Researcher: The target is a DNA-binding protein of the MmcQ/YjbR family from Fimbriimonas ginsengisoli.

Target sequence: MDSVNSHFPTIQAHCLSKPNAYEDYPWGDTVWKVKPKDKIFCFGGVDSDKITVKATQDEQAALTQLPGIVPAPYLARHGWISVDLAEPQNAEMALELIDRSYELVVSPPKKSKVHPQPS

Starting minibinder: QFEEIVRIIIRRAKGYSDDLAEKIEEIFEEESDPEDVLIRFIILFKKNPEARPLLYLFIYLRSSQ

The predicted pose of the binder on its target:
Amino acid sequence: MDSVNSHFPTIQAHCLSKPNAYEDYPWGDTVWKVKPKDKIFCFGGVDSDKITVKATQDEQAALTQLPGIVPAPYLARHGWISVDLAEPQNAEMALELIDRSYELVVSPPKKSKVHPQPS
Amino acid sequence: QFEEIVRIIIRRAKGYSDDLAEKIEEIFEEESDPEDVLIRFIILFKKNPEARPLLYLFIYLRSSQ
Repeated sequence: MDSVNSHFPTIQAHCLSKPNAYEDYPWGDTVWKVKPKDKIFCFGGVDSDKITVKATQDEQAALTQLPGIVPAPYLARHGWISVDLAEPQNAEMALELIDRSYELVVSPPKKSKVHPQPS
Repeated sequence: QFEEIVRIIIRRAKGYSDDLAEKIEEIFEEESDPEDVLIRFIILFKKNPEARPLLYLFIYLRSSQ
């Protein structure tokens, strides 16, 4: 049975390795945000063994079939997942999930009506 | 309207404490994306469980637009 409290330094280092990423501590919890829009791409992990990251809704549906990954409370309709780092395979996968969340936050999928453009 | 929801939540938060109301005002001033506002609320009310009904009210008001 692996210790879950040792994962935070790895998660923190990985989040901070992303371009323009920084951390903030709203009331003792940790969020990782990215400039220039200061959007959150990962949070949690200080006093729990869980982190929360964004995925697409299709990715969320697939990922939540794995042990220790569930739709994030209150945020599920936005594609967020809660990842339990107590599951050993999740601790490794978390780095890729952080990368994906970062990508989605920096370059969100557009949801727009198609408009004819004059040429 | 999101701005009306903001005013309701801030008014109710003053009933708990001025400090909580100031933190909620800070969230609404600092975050421009409603998704990030919700994340900050979840964090705030995890640390302030006595005021968690405000989180439920915020979610309810947003869903009942």

Modeller: All the structures and changes in binding here come from prediction, not measurement.

Researcher: The first candidate changes the binder's isoleucine 39 to phenylalanine. Ile39 sits in helix 3, against the target's Ile40, Phe43, Leu75 and Trp80.

Modeller: It comes out far behind in the prediction, with no reliable placement on the target. That hydrophobic pocket probably fits isoleucine too closely to admit a ring.

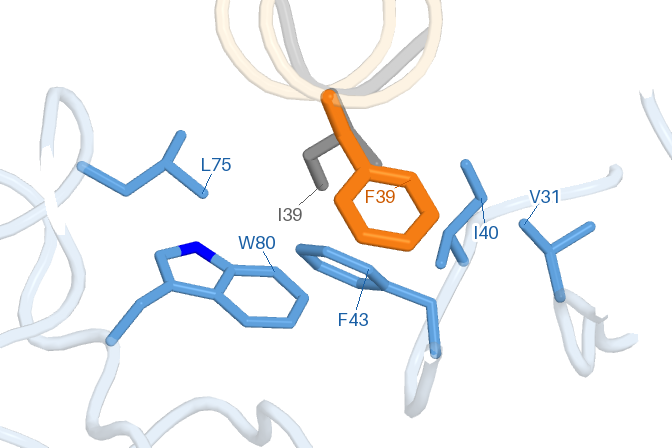
Isoleucine 39 to phenylalanine, overlaid on the earlier pose near the target's Ile40, Phe43, Leu75 and Trp80, with the old side chain gray, the new one orange and target residues blue. Each close-up shows one of several predicted models, with close polar atoms joined by dashes; some don't hold up in repeat predictions, and the text doesn't count them.

Researcher: What about aspartate 36 to isoleucine? In the same helix, Asp36 touches the target's Ile40.

Modeller: The predicted effect is negative, and the binding mode becomes uncertain. Despite its hydrophobic neighbour, this position may need a polar group. The start remains the working design.

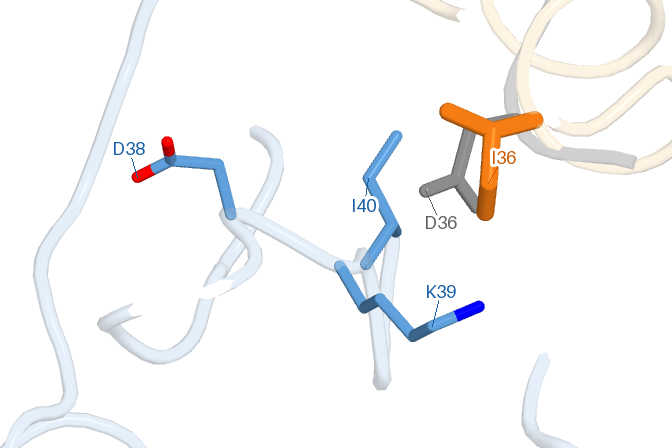
Aspartate 36 to isoleucine, beside the target's Asp38, Lys39 and Ile40.

Researcher: Take serine 32 to glycine, leucine 54 to alanine and tyrosine 56 to lysine. Only Tyr56, in helix 4, has a steady partner, the target's Tyr74.

Modeller: The prediction is about level, so these are not kept. Lys56 only grazes Tyr74, and the binder's Glu31 and Glu35 lose some contacts while its Asp33 gains one. A ring at 56 seems dispensable.

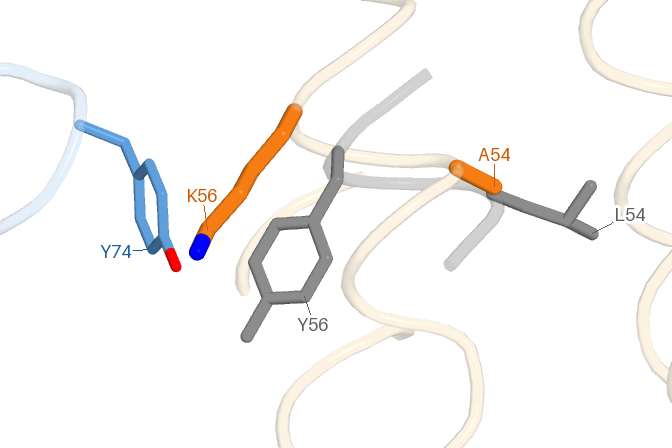
Tyrosine 56 to lysine and leucine 54 to alanine, with the target's Tyr74.

Researcher: And leucine 44 to phenylalanine, where helix 3 meets the target's Trp27?

Modeller: Predicted binding is essentially unchanged. Phenylalanine also rests on Trp27, so either hydrophobic side chain appears to serve. Leucine stays.

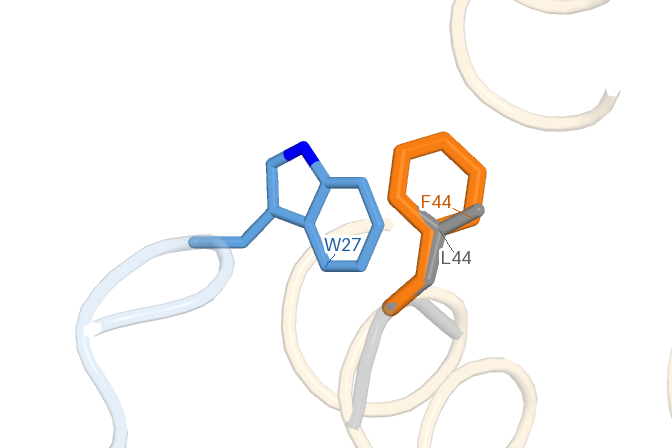
Leucine 44 to phenylalanine, beside the target's Trp27.

Researcher: Consider lysine 23 to alanine, aspartate 33 to asparagine and isoleucine 43 to tyrosine. On the target, Lys23 touches Trp27, Asp33 forms a salt bridge with Lys39, and Ile43 meets Pro26 and Phe43.

Modeller: This is predicted to destabilize the complex greatly, and no dependable pose emerges. Lost packing, a lost charge pair or crowding by tyrosine could each contribute.

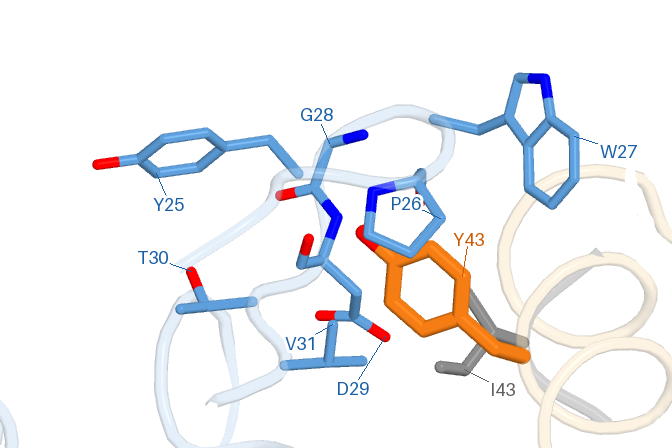
Isoleucine 43 to tyrosine, overlaid on the earlier pose near the target's Pro26, Trp27 and Asp29.

Researcher: What of glutamate 31 to tyrosine, glutamate 35 to serine and lysine 47 to phenylalanine? These form salt bridges with the target's Lys33, Lys54 and Asp47, respectively. Glu35 also touches its His78 and hydrogen-bonds to its Trp80, while Lys47 lies against its Trp27 and Asp29.

Modeller: The predicted effect is strongly negative, leaving the placement unresolved. Removing so much charge pairing is a plausible cause, though no single replacement can be blamed.

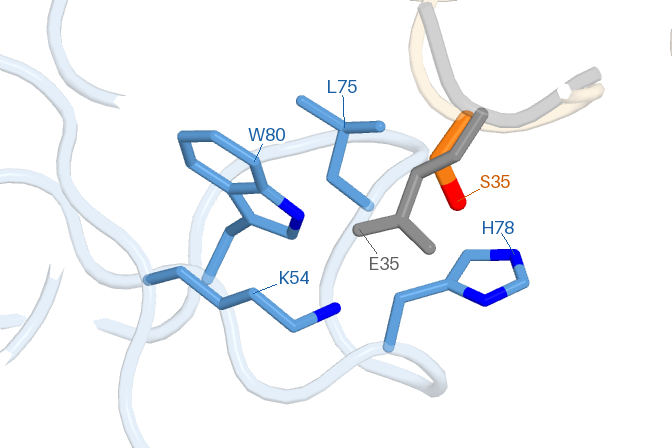
Glutamate 35 to serine, overlaid on the earlier pose near the target's Lys54, His78 and Trp80.

Researcher: How does aspartate 36 to asparagine fare, at that contact with the target's Ile40?

Modeller: It is predicted to improve binding and becomes the working design. Asn36 keeps the contact and adds hydrogen bonds to the target's backbone at Asp38 and Ile40. Its amide can donate a hydrogen bond, which neither charged aspartate nor isoleucine can do through the side chain, and that probably explains the preference.

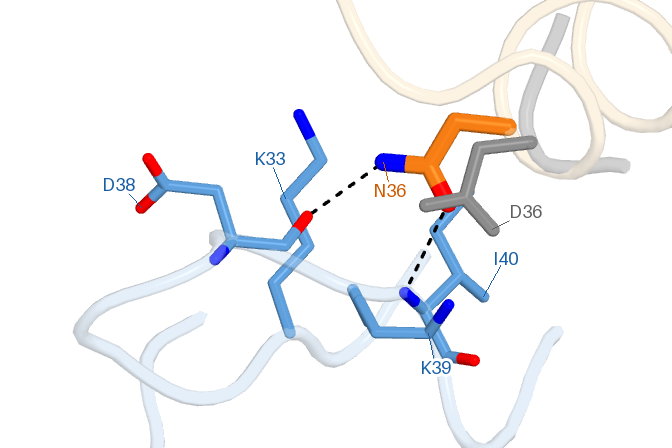
Aspartate 36 to asparagine, beside the target's Asp38, Lys39 and Ile40.

Researcher: Now glutamate 35 to phenylalanine, asparagine 36 to glycine and isoleucine 42 to tryptophan. Glu35 holds the target's Lys54 and Trp80, Asn36 its backbone, and Ile42 its Tyr74 and Leu75.

Modeller: The candidate falls far behind in the prediction and cannot be placed with confidence. Likely contributors are the removal of two neighbouring polar anchors and the added bulk in helix 3.

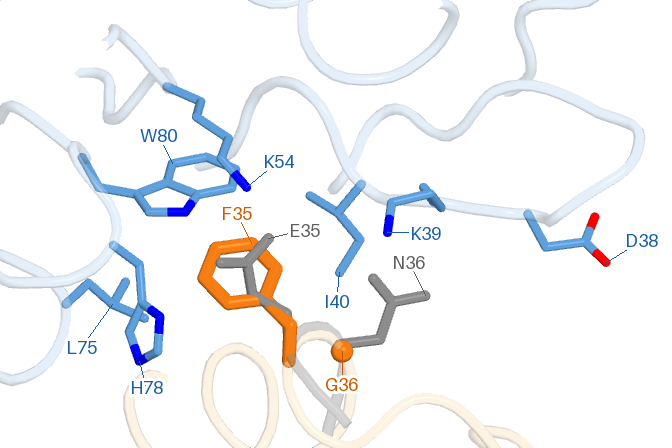
Asparagine 36 to glycine and glutamate 35 to phenylalanine, overlaid on the earlier pose near the target's Asp38, Ile40, Lys54 and Trp80.

Researcher: And glutamate 26 to glycine? This helix 2 residue just brushes the target's Trp27.

Modeller: The predicted effect is neutral, and it is not adopted. Glycine has no steady contact, while the binder's Ile43 picks up Trp27. Glu26 probably contributes little to the interface.

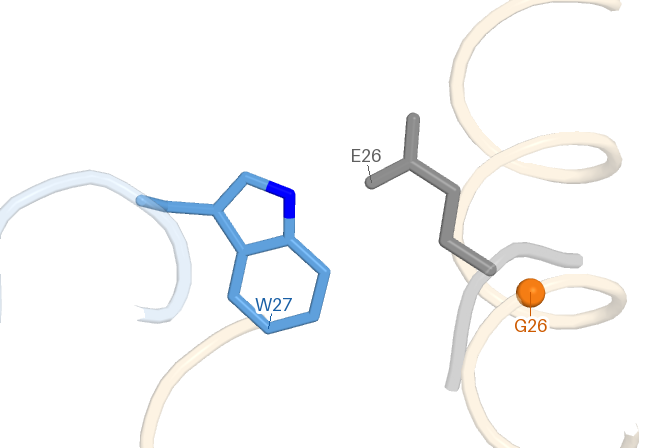
Glutamate 26 to glycine, near the target's Trp27.

Researcher: Take glutamate 31 to leucine, arginine 40 to tyrosine and leucine 55 to isoleucine. Glu31 pairs with the target's Lys33, Arg40 touches its Pro26 near that same positive lysine, and Leu55 rests on its Tyr74.

Modeller: The prediction hardly moves, so the working design stands. Tyr40 hydrogen-bonds to the target's Asp24 and Lys33 and packs broadly, including on Pro26, Trp27 and Ile40. Ile55 keeps its contact, but Leu31 gives up the salt bridge. Gains and losses may cancel.

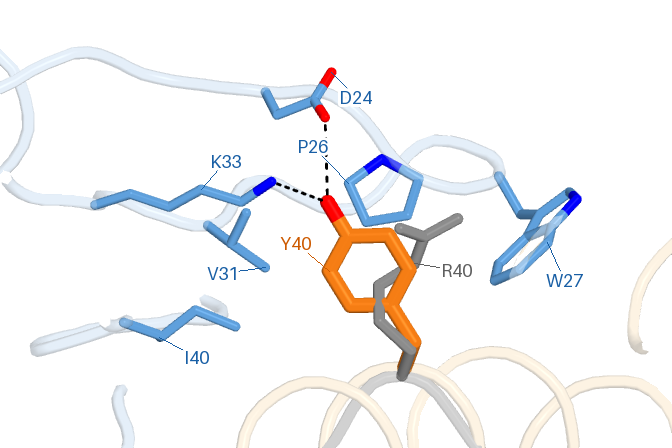
Arginine 40 to tyrosine, among the target's Asp24, Pro26, Trp27, Lys33 and Ile40.

Researcher: What about glutamate 35 to proline, asparagine 36 to histidine and leucine 44 to tyrosine? The old residues engage the target's Lys54 and Trp80, its backbone at Asp38 and Ile40, and its Trp27, respectively.

Modeller: They are predicted to impair binding severely, with no trustworthy pose. Proline cannot make the salt bridge, and histidine may not reproduce asparagine's hydrogen-bond geometry, but the effects cannot be separated.

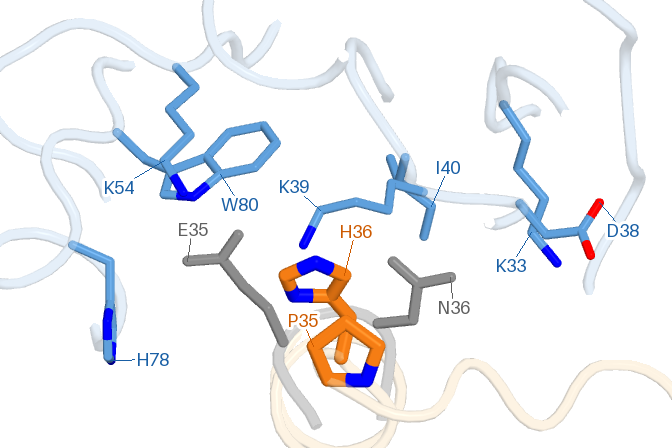
Asparagine 36 to histidine and glutamate 35 to proline, overlaid on the earlier pose near the target's Asp38, Ile40, Lys54 and Trp80.

Researcher: Consider arginine 40 to methionine, isoleucine 42 to valine and arginine 52 to glutamate. Arg40 lies by the target's Pro26 and Lys33, Ile42 meets its Tyr74 and Leu75, and Arg52 skims Tyr74 from helix 4.

Modeller: This comes out ahead in the prediction, and all three join the working design. On the target, Met40 covers Pro26, Trp27 and Ile40, Val42 keeps both partners, and Glu52 hydrogen-bonds to Tyr74. The binder's Ile43 also gains packing. Trading charge repulsion for hydrophobic contact may help, as may the new hydrogen bond, but the credit belongs to the set.

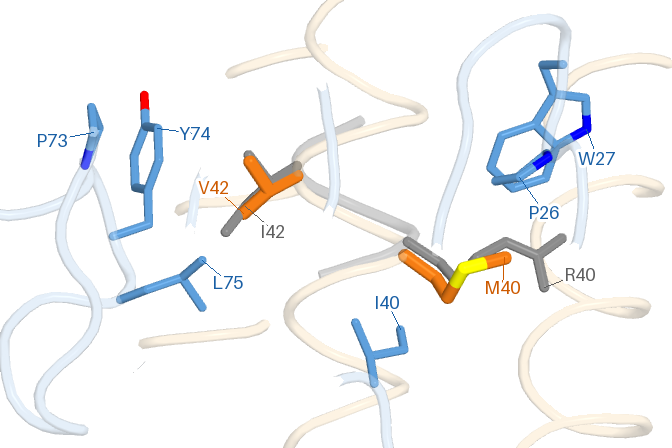
Arginine 40 to methionine and isoleucine 42 to valine, with the target's Pro26, Trp27, Ile40, Tyr74 and Leu75.

Researcher: Next are methionine 40 to tyrosine, isoleucine 43 to valine and leucine 55 to tyrosine. Met40 and Ile43 share the target's Pro26 and Trp27, also reaching its Ile40 and its Asp29 and Phe43, respectively. Leu55 touches its Tyr74.

Modeller: The candidate is predicted to destabilize the complex and is dropped. Tyr40 again hydrogen-bonds to the target's Asp24 and Lys33, Val43 keeps its partners, and Tyr55 bonds to the Tyr74 backbone, although the binder's Ile59 loses touch with that residue. The contacts do not readily explain the decline.

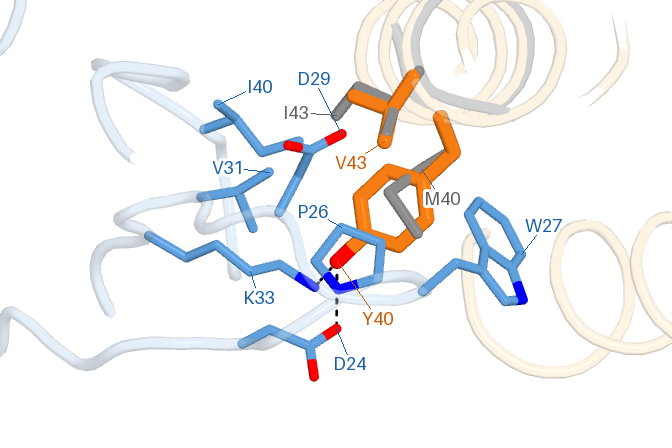
Isoleucine 43 to valine and methionine 40 to tyrosine, with the target's Asp24, Pro26, Trp27, Asp29 and Lys33.

Researcher: And methionine 40 to serine alone, against the target's Pro26, Trp27 and Ile40?

Modeller: The predicted effect is negative, so methionine stays. Serine scarcely reaches Trp27, and the binder's Ile43 loses that contact too. The position apparently needs enough side chain to cover this hydrophobic patch.

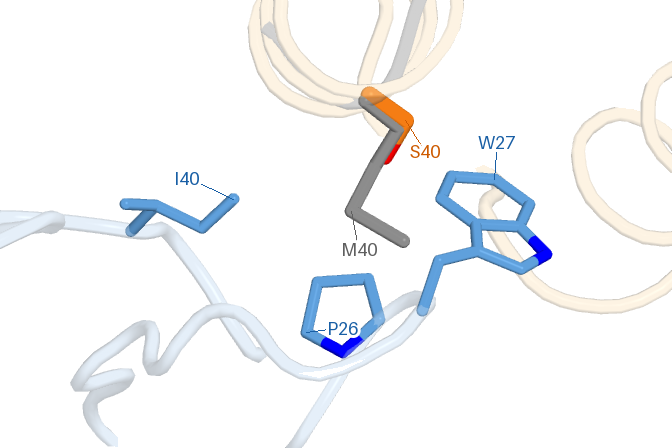
Methionine 40 to serine, near the target's Pro26, Trp27 and Ile40.

Researcher: What of lysine 23 to isoleucine, glutamate 35 to lysine and isoleucine 39 to tryptophan? Lys23 touches the target's Trp27, Glu35 its Lys54, His78 and Trp80, and Ile39 fills the pocket by its Phe43 and Leu75.

Modeller: It lands far behind in the prediction, without a credible pose. Lys35 would face the target's positive Lys54, and tryptophan is bigger than the phenylalanine that already fares poorly at 39. Both plausibly contribute.

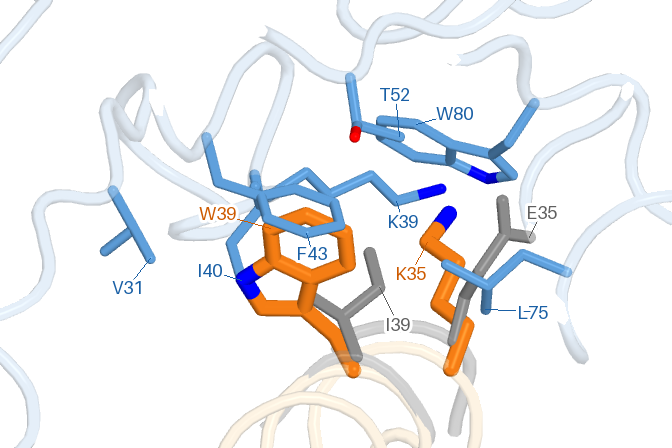
Isoleucine 39 to tryptophan and glutamate 35 to lysine, overlaid on the earlier pose near the target's Ile40, Phe43, Leu75 and Trp80.

Researcher: Take phenylalanine 2 to tyrosine, tyrosine 56 to leucine and serine 63 to alanine. Only Tyr56 has a steady contact, with the target's Tyr74.

Modeller: Together they are predicted to stabilize the complex, and they enter the working design. Leu56 still rests on Tyr74, and the other two remain without steady partners. Leucine and alanine may favor helix 4's fold, but the contacts reveal no clear cause.

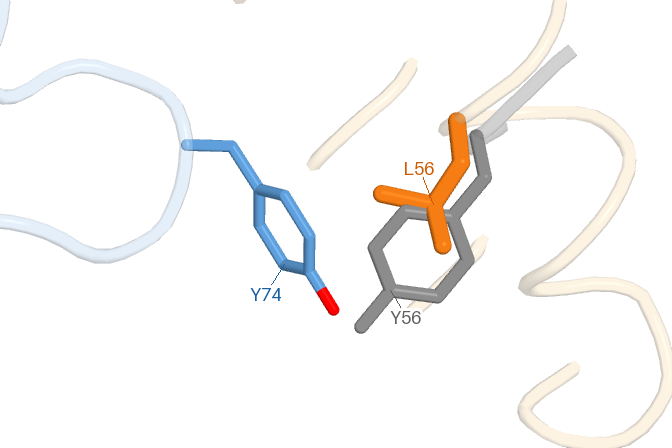
Tyrosine 56 to leucine, beside the target's Tyr74.

Researcher: Which design is best overall?

Modeller: That last one, which comes out far ahead of the start in the prediction, with a confidently modelled interface. It carries Tyr2, Asn36, Met40, Val42, Glu52, Leu56 and Ala63.

Final sequence: QYEEIVRIIIRRAKGYSDDLAEKIEEIFEEESDPENVLIMFVILFKKNPEAEPLLLLFIYLRASQ

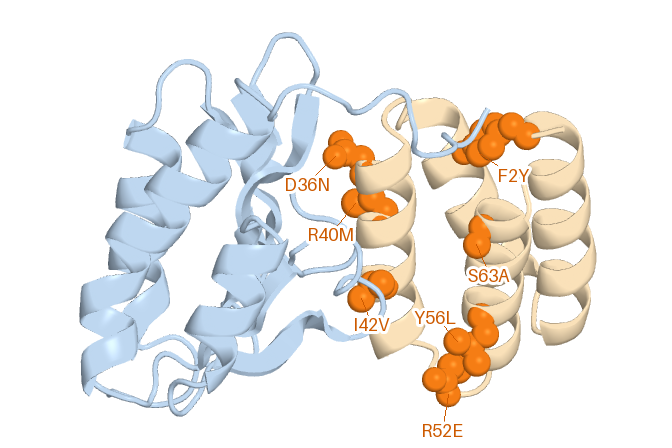
The final complex, with the target pale blue, the binder pale orange and side chains that differ from the start as orange spheres.

Researcher: What does this target want from a binder?

Modeller: The predictions favor a closely fitted hydrophobic face on helix 3. Ile39 fills the pocket formed by the target's Ile40, Phe43, Leu75 and Trp80. Met40 and Ile43 cover its Pro26 and Trp27, with leucine or phenylalanine at 44 also meeting Trp27. Aliphatic side chains at binder positions 42, 55, 56 and 59 surround the target's Tyr74, which Glu52 hydrogen-bonds.

Among the polar positions, the predictions favor asparagine at 36 to bond with the target's backbone. They also support keeping Glu35 opposite the target's Lys54 and Trp80, although it is only ever replaced alongside other residues. They argue against rings at binder position 39, isoleucine at 36, a side chain as small as serine at 40, and removing several salt bridges at once.